# Side-chain substitutions in a nanobody against Cas2

The starting design is a nanobody that sets all three of its binding loops (CDRs) against a largely helical surface of Cas2, a CRISPR-associated endoribonuclease from Chloroflexota. All structures and binding effects here are computed, not measured.

Target sequence: MFVVISYDIADDRRRLKVAQTLLDFGGERVQRSVFECYITERNYERLQRGLRRHLDIEEDSVRFYVLCEHCRAQVNLWGVARPIERPGLRII

Starting nanobody: QLQLVESGGGLVQAGGSMRLSCAASGSTRNRIMGWHRQAPGKQRELVAAILEEDIYYDDSVKGRFTISRDNTKNTVYLQMNSLKVEDTAVYYCARAKAYFEGLDYWGQGTQVTVSS

Folding the sequences together gives this model.
């Protein structure tokens, strides 16, 4: 599955921990507080549990956008934006 | 196994500056790297941490200390300015564990002594 994760976390320490967790699950940072991730459904549930441990529900917000393949293929990238690589793909 | 080696500590006068270095034996890419300190009789405390463009400073060092990294050398730095006697401690470099790892990695520590 393909997921876009956008977050708004003011505390520097919590923000570092959230970014680290996203990287640990194979997420790629595409903007300062936006990650994109190809992930299995099982690991997506684990990712959500891992992120919850670092959040303050009164100050922080996180958005998860699960895109179907059709919707993912329609994503437009402008400027220096580049698509992330799908795991196991080779460029020939 | 990752090894972390701190250097640059020593004796300095209050108001002075000092730069600590932490050389890693392997890649620290996509990992939280941090500086902790432990003063005599006190608990070890996080001073600063860096993950890509995300940086944390403890309130006691904000505006005086700057953490940075050189990914080509696998090295993390702590620039310490306007040093105070209260900054006297053993400073440790650390790499935070990944979600799937059991333990953090720690250096041996380097002594920083600030005299009045």
């Amino acid at each position: 599955m393909f997921v876009v994760i956008s977050y708004d976390i003011a505390d520097d320490r919590r923000r570092l921990k959230v970014a680290q967790t996203l990287l640990d699950f194979g997420g790629e940072r595409v903007q300062r507080s936006v990650f994109e991730c190809y992930i299995t459904e099982r690991n997506y549930e684990r990712l959500q549990r891992g992120l919850r441990r670092h959040l303050d529900i009164e100050e922080d917000s996180v958005r998860f956008y699960v895109l179907c393949e059709h919707c993912r293929a329609q994503v437009n990238l402008w400027g220096v934006a580049r698509p992330i690589e799908r795991p196991g793909l080779r460029i020939i | 196994q990752l090894q972390l080696v701190e250097s640059g500590g020593g004796l300095v006068q209050a108001g002075g500056s000092m730069r600590l270095s932490c050389a890693a034996s392997g890649s620290t890419r996509n990992r939280i790297m941090g500086w902790h300190r432990q003063a005599p009789g006190k608990q070890r405390e996080l001073v600063a941490a860096i993950l890509e463009e995300d940086i944390y400073y403890d309130d006691s060092v904000k505006g005086r200390f700057t953490i940075s990294r050189d990914n080509t050398k696998n090295t993390v730095y702590l620039q310490m300015n306007s040093l105070k006697v209260e900054d006297t401690a053993v400073y440790y470099c650390a790499r935070a564990k990944a979600y799937f790892e059991g333990l953090d990695y720690w250096g041996q520590g380097t002594q920083v002594t600030v005299s009045s």

Numbering runs sequentially along each chain rather than following an antibody scheme. In CDR1, the backbones of Asn30 and Ile32 hydrogen-bond to target Gln20, while Arg31 pairs with target Asp24. In CDR2, Glu52, Glu53 and Asp54 form salt bridges with target arginines, flanked by packing from Leu51 and Tyr56. In CDR3, Tyr99 and Phe100 rest against target Phe25. This design is the first running best.

## Tyr56Lys

Binder Tyr56 lies against target Asp12 and Arg13. For binding to Cas2, Tyr56Lys is predicted to be strongly detrimental. The variant cannot be placed reliably on the target, so its contacts are unknown. A flexible, positive side chain is probably a poor replacement for a ring beside that arginine.

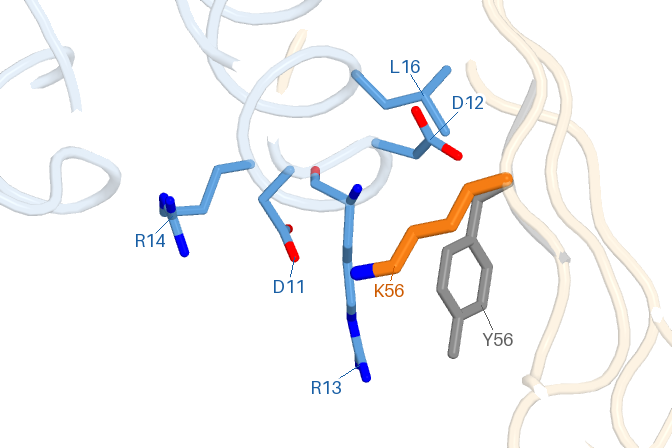
Tyr56Lys is overlaid on the starting pose near target Asp12 and Arg13, with the old side chain gray, the new one orange and target residues blue. In every panel, a dashed line is a polar contact in that particular model; the description keeps to bonds found in a majority of the models.

## Leu51Val/Asp54Tyr

Binder Leu51 touches target Leu16, Ala19, Gln20 and Leu23, and binder Asp54 pairs with target Arg15 and Arg29. Checked in silico, Leu51Val/Asp54Tyr looks like a major downgrade. No dependable pose emerges. Shorter hydrophobic reach, lost charge pairing or both could be responsible.

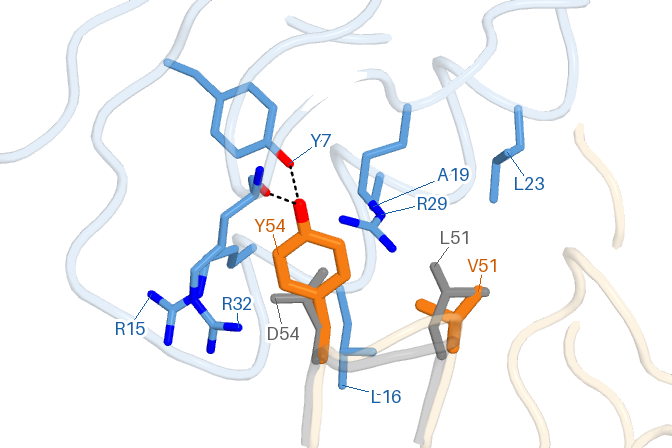
Leu51Val/Asp54Tyr is shown with target Arg15, Leu16, Ala19, Leu23 and Arg29.

## Glu53Ile

Binder Glu53 forms a salt bridge with target Arg32. The computed binding call for Glu53Ile is a gain, and this variant becomes the running best. Isoleucine lies against target Arg29 and Arg32, and binder Phe100 picks up target Asp24. Arginine has a hydrocarbon stem as well as a charged tip, and packing against it may be worth more here than a salt bridge.

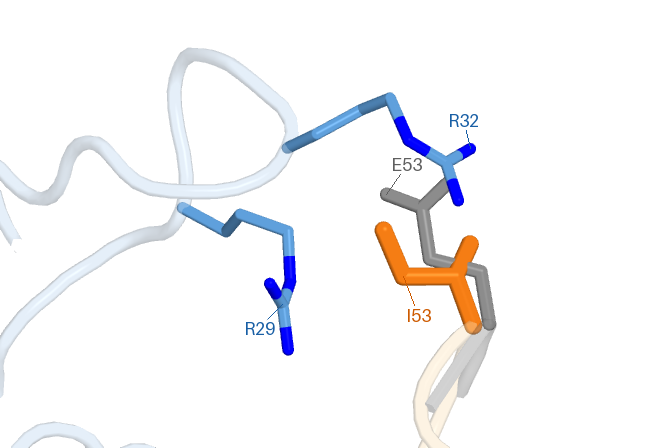
Glu53Ile is shown with target Arg29 and Arg32.

## Glu52Leu

Neighboring binder Glu52 pairs with target Arg29. For predicted binding, Glu52Leu is detrimental, so the glutamate stays. Leucine only grazes target Leu23 and Arg29, apparently giving up the salt bridge without useful packing in return.

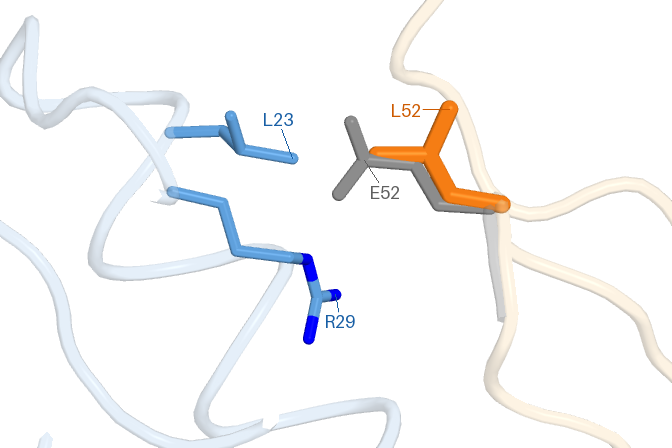
Glu52Leu is shown with target Leu23 and Arg29.

## Tyr56Phe/Ala98Ser

Binder Tyr56 rests on target Asp12 and Arg13, while binder Ala98 hardly reaches target Asp24. In silico, Tyr56Phe/Ala98Ser looks like an upgrade, and both substitutions join Glu53Ile in the running best.

Phenylalanine keeps the ring's contacts, and serine settles against target Gln20. Binder Arg31 loses its salt bridge, and binder Leu51 loses contact with target Leu16. The new serine contact may help, as may shedding the ring's hydroxyl, but their effects cannot be separated.

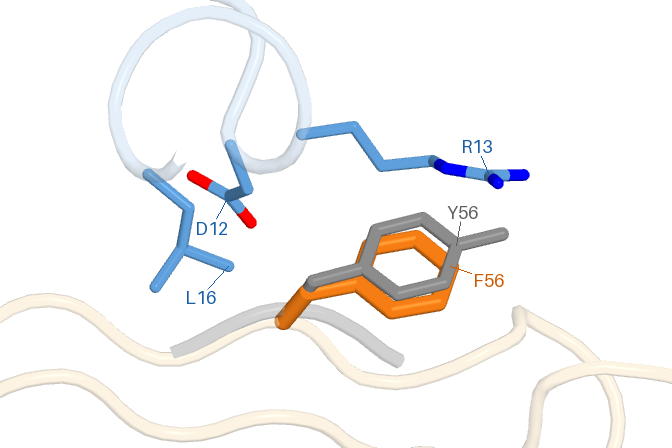
Tyr56Phe is shown with target Asp12, Arg13 and Leu16.

## Ile32Leu/Phe56Gly

Binder Ile32 sits against target Leu16, Lys17 and Gln20, and binder Phe56 covers target Asp12 and Arg13. The modelled binding call for Ile32Leu/Phe56Gly is a large loss. Leucine keeps the same partners, but glycine makes almost no contact. New backbone hydrogen bonds form nearby, while binder Asp54 loses its bridge to target Arg29. The missing ring is the likelier cause, though it is not tested alone.

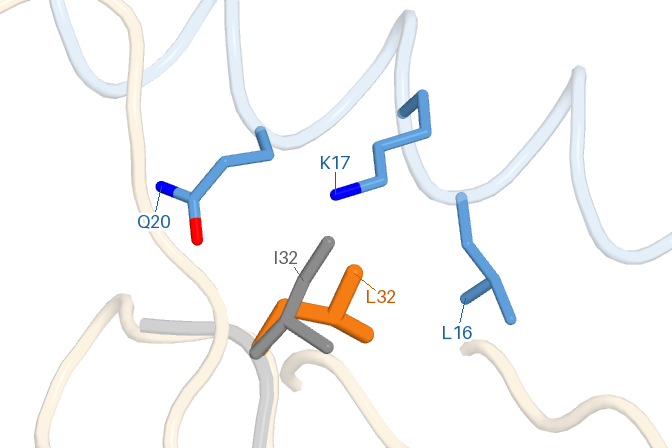
Ile32Leu is shown with target Leu16, Lys17 and Gln20.

## Ser98Lys

Binder Ser98 contacts target Gln20. Ser98Lys is expected to be detrimental to binding. Lysine lies against target Asp24 instead, and CDR1 loses its backbone hydrogen bonds to target Gln20. That disturbance seems to outweigh the gains, which include a salt bridge from binder Glu101 to target Lys17.

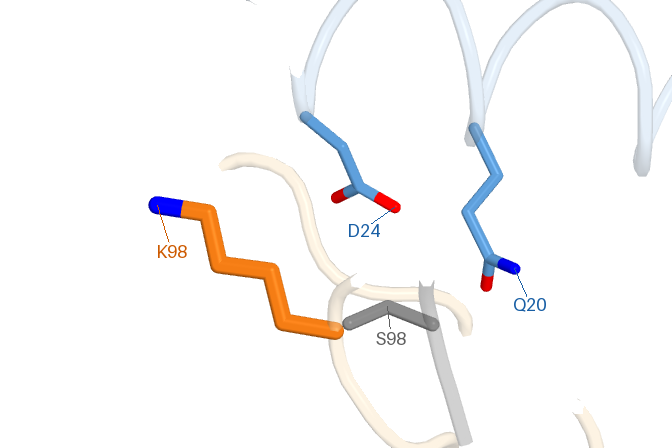
Ser98Lys is shown with target Gln20 and Asp24.

## Ile32Tyr/Phe56Tyr

Binder Ile32 meets target Leu16, Lys17 and Gln20, while binder Phe56 meets target Asp12 and Arg13. Checked computationally, Ile32Tyr/Phe56Tyr looks like a steep downgrade. Both tyrosines keep those neighbors, but target Gln20 loses its hydrogen bonds to CDR1 and its contact with binder Ser98, bonding instead to the backbone of binder Lys97. Earlier designs accommodate Tyr56, so bulk at position 32 is a plausible cause, although both substitutions may contribute.

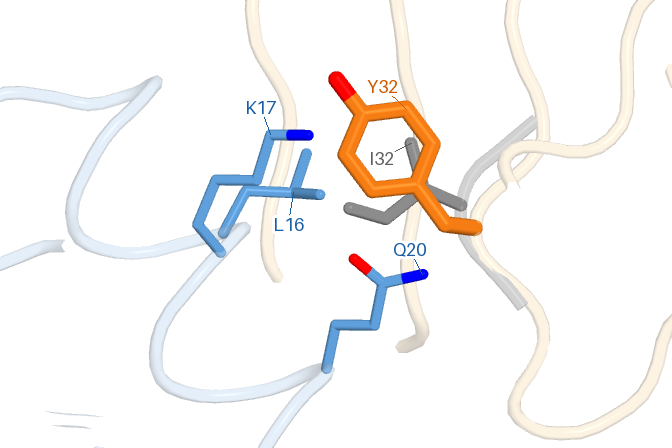
Ile32Tyr is shown with target Leu16, Lys17 and Gln20.

## Ile53Glu

Binder Ile53 leans on target Arg29 and Arg32, and Ile53Glu restores the starting residue. The predicted binding call is a loss. Glutamate forms salt bridges with both arginines, yet binder Ile32 loses target Lys17 and binder Ser98 loses target Gln20. Extra charge pairing apparently does not make up for poorer packing.

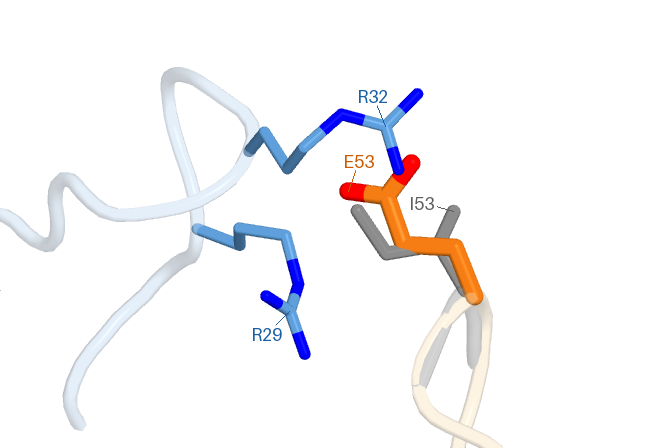
Ile53Glu is shown with target Arg29 and Arg32.

## Ser98Thr

Ser98Thr adds a methyl group to the binder serine that touches target Gln20. For modelled binding, it is detrimental. Threonine, like lysine, contacts target Asp24 instead, and binder Ile32 loses target Lys17. The spot beside the glutamine may suit only a small side chain.

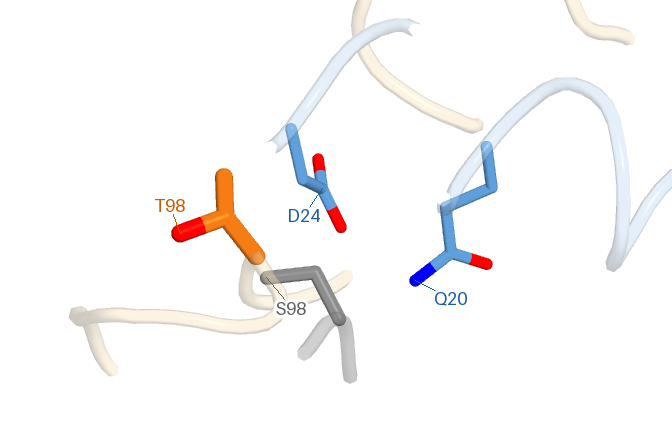
Ser98Thr is shown with target Gln20 and Asp24.

## Phe56Tyr/Phe100Gly

Binder Phe56 lies on target Asp12 and Arg13, and binder Phe100 on target Asp24 and Phe25. In silico, Phe56Tyr/Phe100Gly looks like a downgrade. Tyrosine preserves its site's contacts, but glycine merely brushes target Lys17, and binder Ser98 parts from target Gln20. Lost aromatic packing in CDR3 probably contributes.

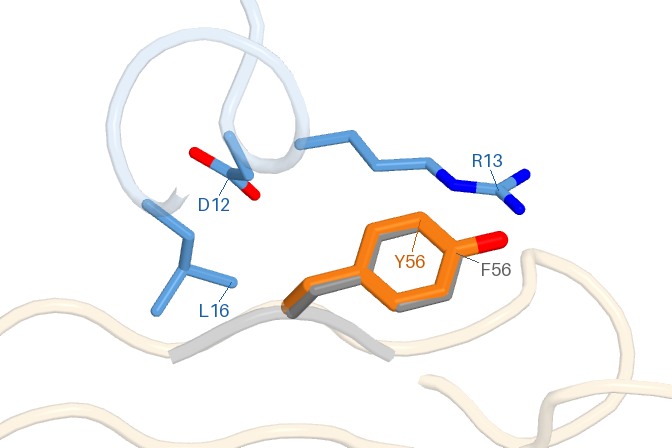
Phe56Tyr is shown with target Asp12, Arg13 and Leu16.

## Ile53Glu/Ile55Thr

Binder Ile53 rests against target Arg29 and Arg32, whereas binder Ile55 only skims target Asp12, Arg15 and Leu16. The computed call for Ile53Glu/Ile55Thr is a loss in binding. Threonine remains peripheral, and glutamate now scarcely reaches the arginines. The result fits that of Ile53Glu alone and leaves threonine's effect unclear.

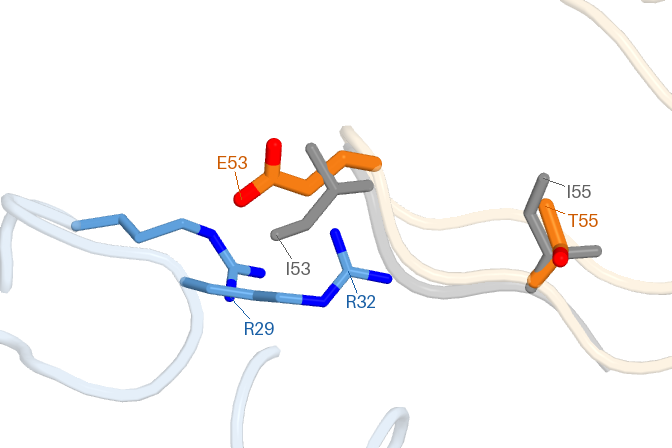
Ile53Glu/Ile55Thr is shown with target Arg29 and Arg32.

## Ala49Leu/Ile53Leu

Binder Ala49 makes marginal contact with target Leu16, and binder Ile53 sits on target Arg29 and Arg32. When modelled, Ala49Leu/Ile53Leu looks like a downgrade. Binder Leu49 and Leu51 now both reach target Leu16, and binder Leu53 keeps the arginines. These contacts do not explain the result.

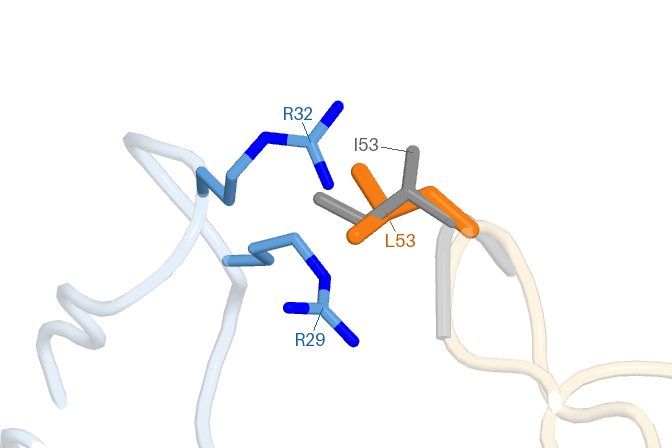
Ile53Leu is shown with target Arg29 and Arg32.

## Ile32Val/Ser98Lys

Binder Ile32 and Ser98 both touch target Gln20, with the isoleucine also on target Leu16 and Lys17. The predicted binding call for Ile32Val/Ser98Lys is a loss. Valine gives up target Lys17, lysine shifts to target Asp24, and CDR1 again loses its hydrogen bonds to target Gln20 as CDR3 contacts rearrange. Ser98Lys alone behaves similarly, so valine need not be the cause.

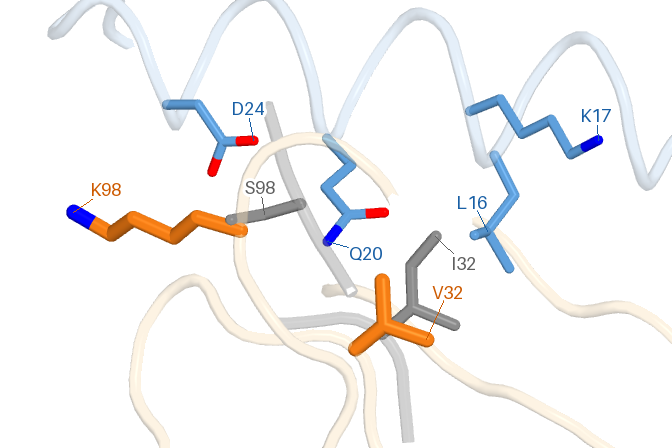
Ile32Val/Ser98Lys is shown with target Leu16, Lys17, Gln20 and Asp24.

## Glu52Leu alongside Phe56 and Ser98

In the running best, binder Glu52 touches target Leu23 as well as pairing with target Arg29. For binding in this setting, Glu52Leu is predicted to be detrimental. Leucine retains only a glancing contact with the arginine, again suggesting that this position benefits from a negative charge.

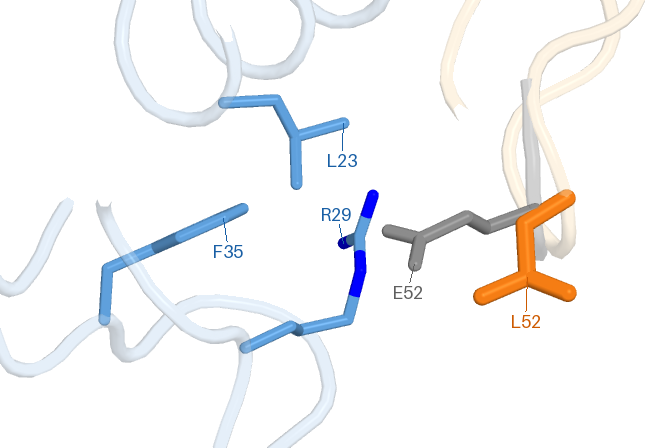
Glu52Leu is shown with target Leu23, Arg29 and Phe35.

## Leu51Phe

Binder Leu51 nestles against target Ala19, Gln20 and Leu23. Checked in silico, Leu51Phe looks like a downgrade. The ring adds target Leu16, but target Gln20 trades its hydrogen bond with the backbone of binder Asn30 for one with binder Lys97. The extra bulk may nudge the loops out of their preferred fit.

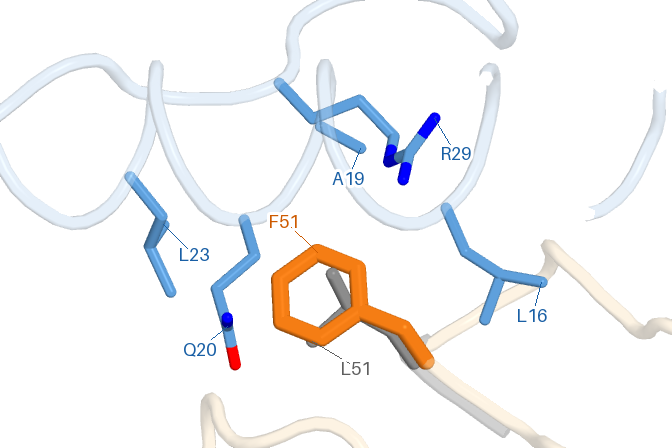
Leu51Phe is shown with target Leu16, Ala19, Gln20, Leu23 and Arg29.

## The final design and what Cas2 favors

The overall best is Glu53Ile/Tyr56Phe/Ala98Ser. It has a confidently modelled interface and is predicted to bind far better than the starting design.

Final nanobody: QLQLVESGGGLVQAGGSMRLSCAASGSTRNRIMGWHRQAPGKQRELVAAILEIDIFYDDSVKGRFTISRDNTKNTVYLQMNSLKVEDTAVYYCARAKSYFEGLDYWGQGTQVTVSS

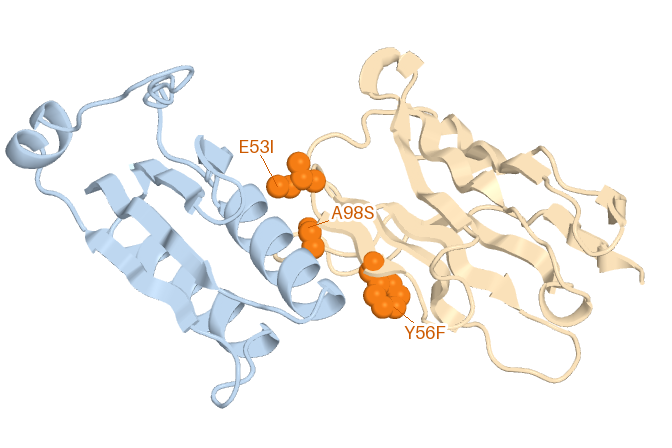
The final complex shows Cas2 in pale blue and the nanobody in pale orange, with the Glu53Ile/Tyr56Phe/Ala98Ser side chains as orange spheres.

Around target Gln20, the predictions favor a close fit: medium aliphatic side chains at binder Ile32 and Leu51, a small one at Ser98, and intact backbone hydrogen bonds from CDR1. At the target's arginines, they favor an acid at binder position 52 but isoleucine at 53. Binder Asp54 probably supplies useful charge pairing too, and the rings of binder Phe56 and Phe100 appear to support the interface at target Asp12 and Arg13 and at target Phe25, respectively. The evidence for Asp54 and Phe100 comes only from paired substitutions, and binder Tyr99, also on target Phe25, is untested.

The predictions argue against enlarging binder positions 51 and 98, and probably 32, against stripping away the aromatic rings, and against assuming that every nearby arginine calls for an acid.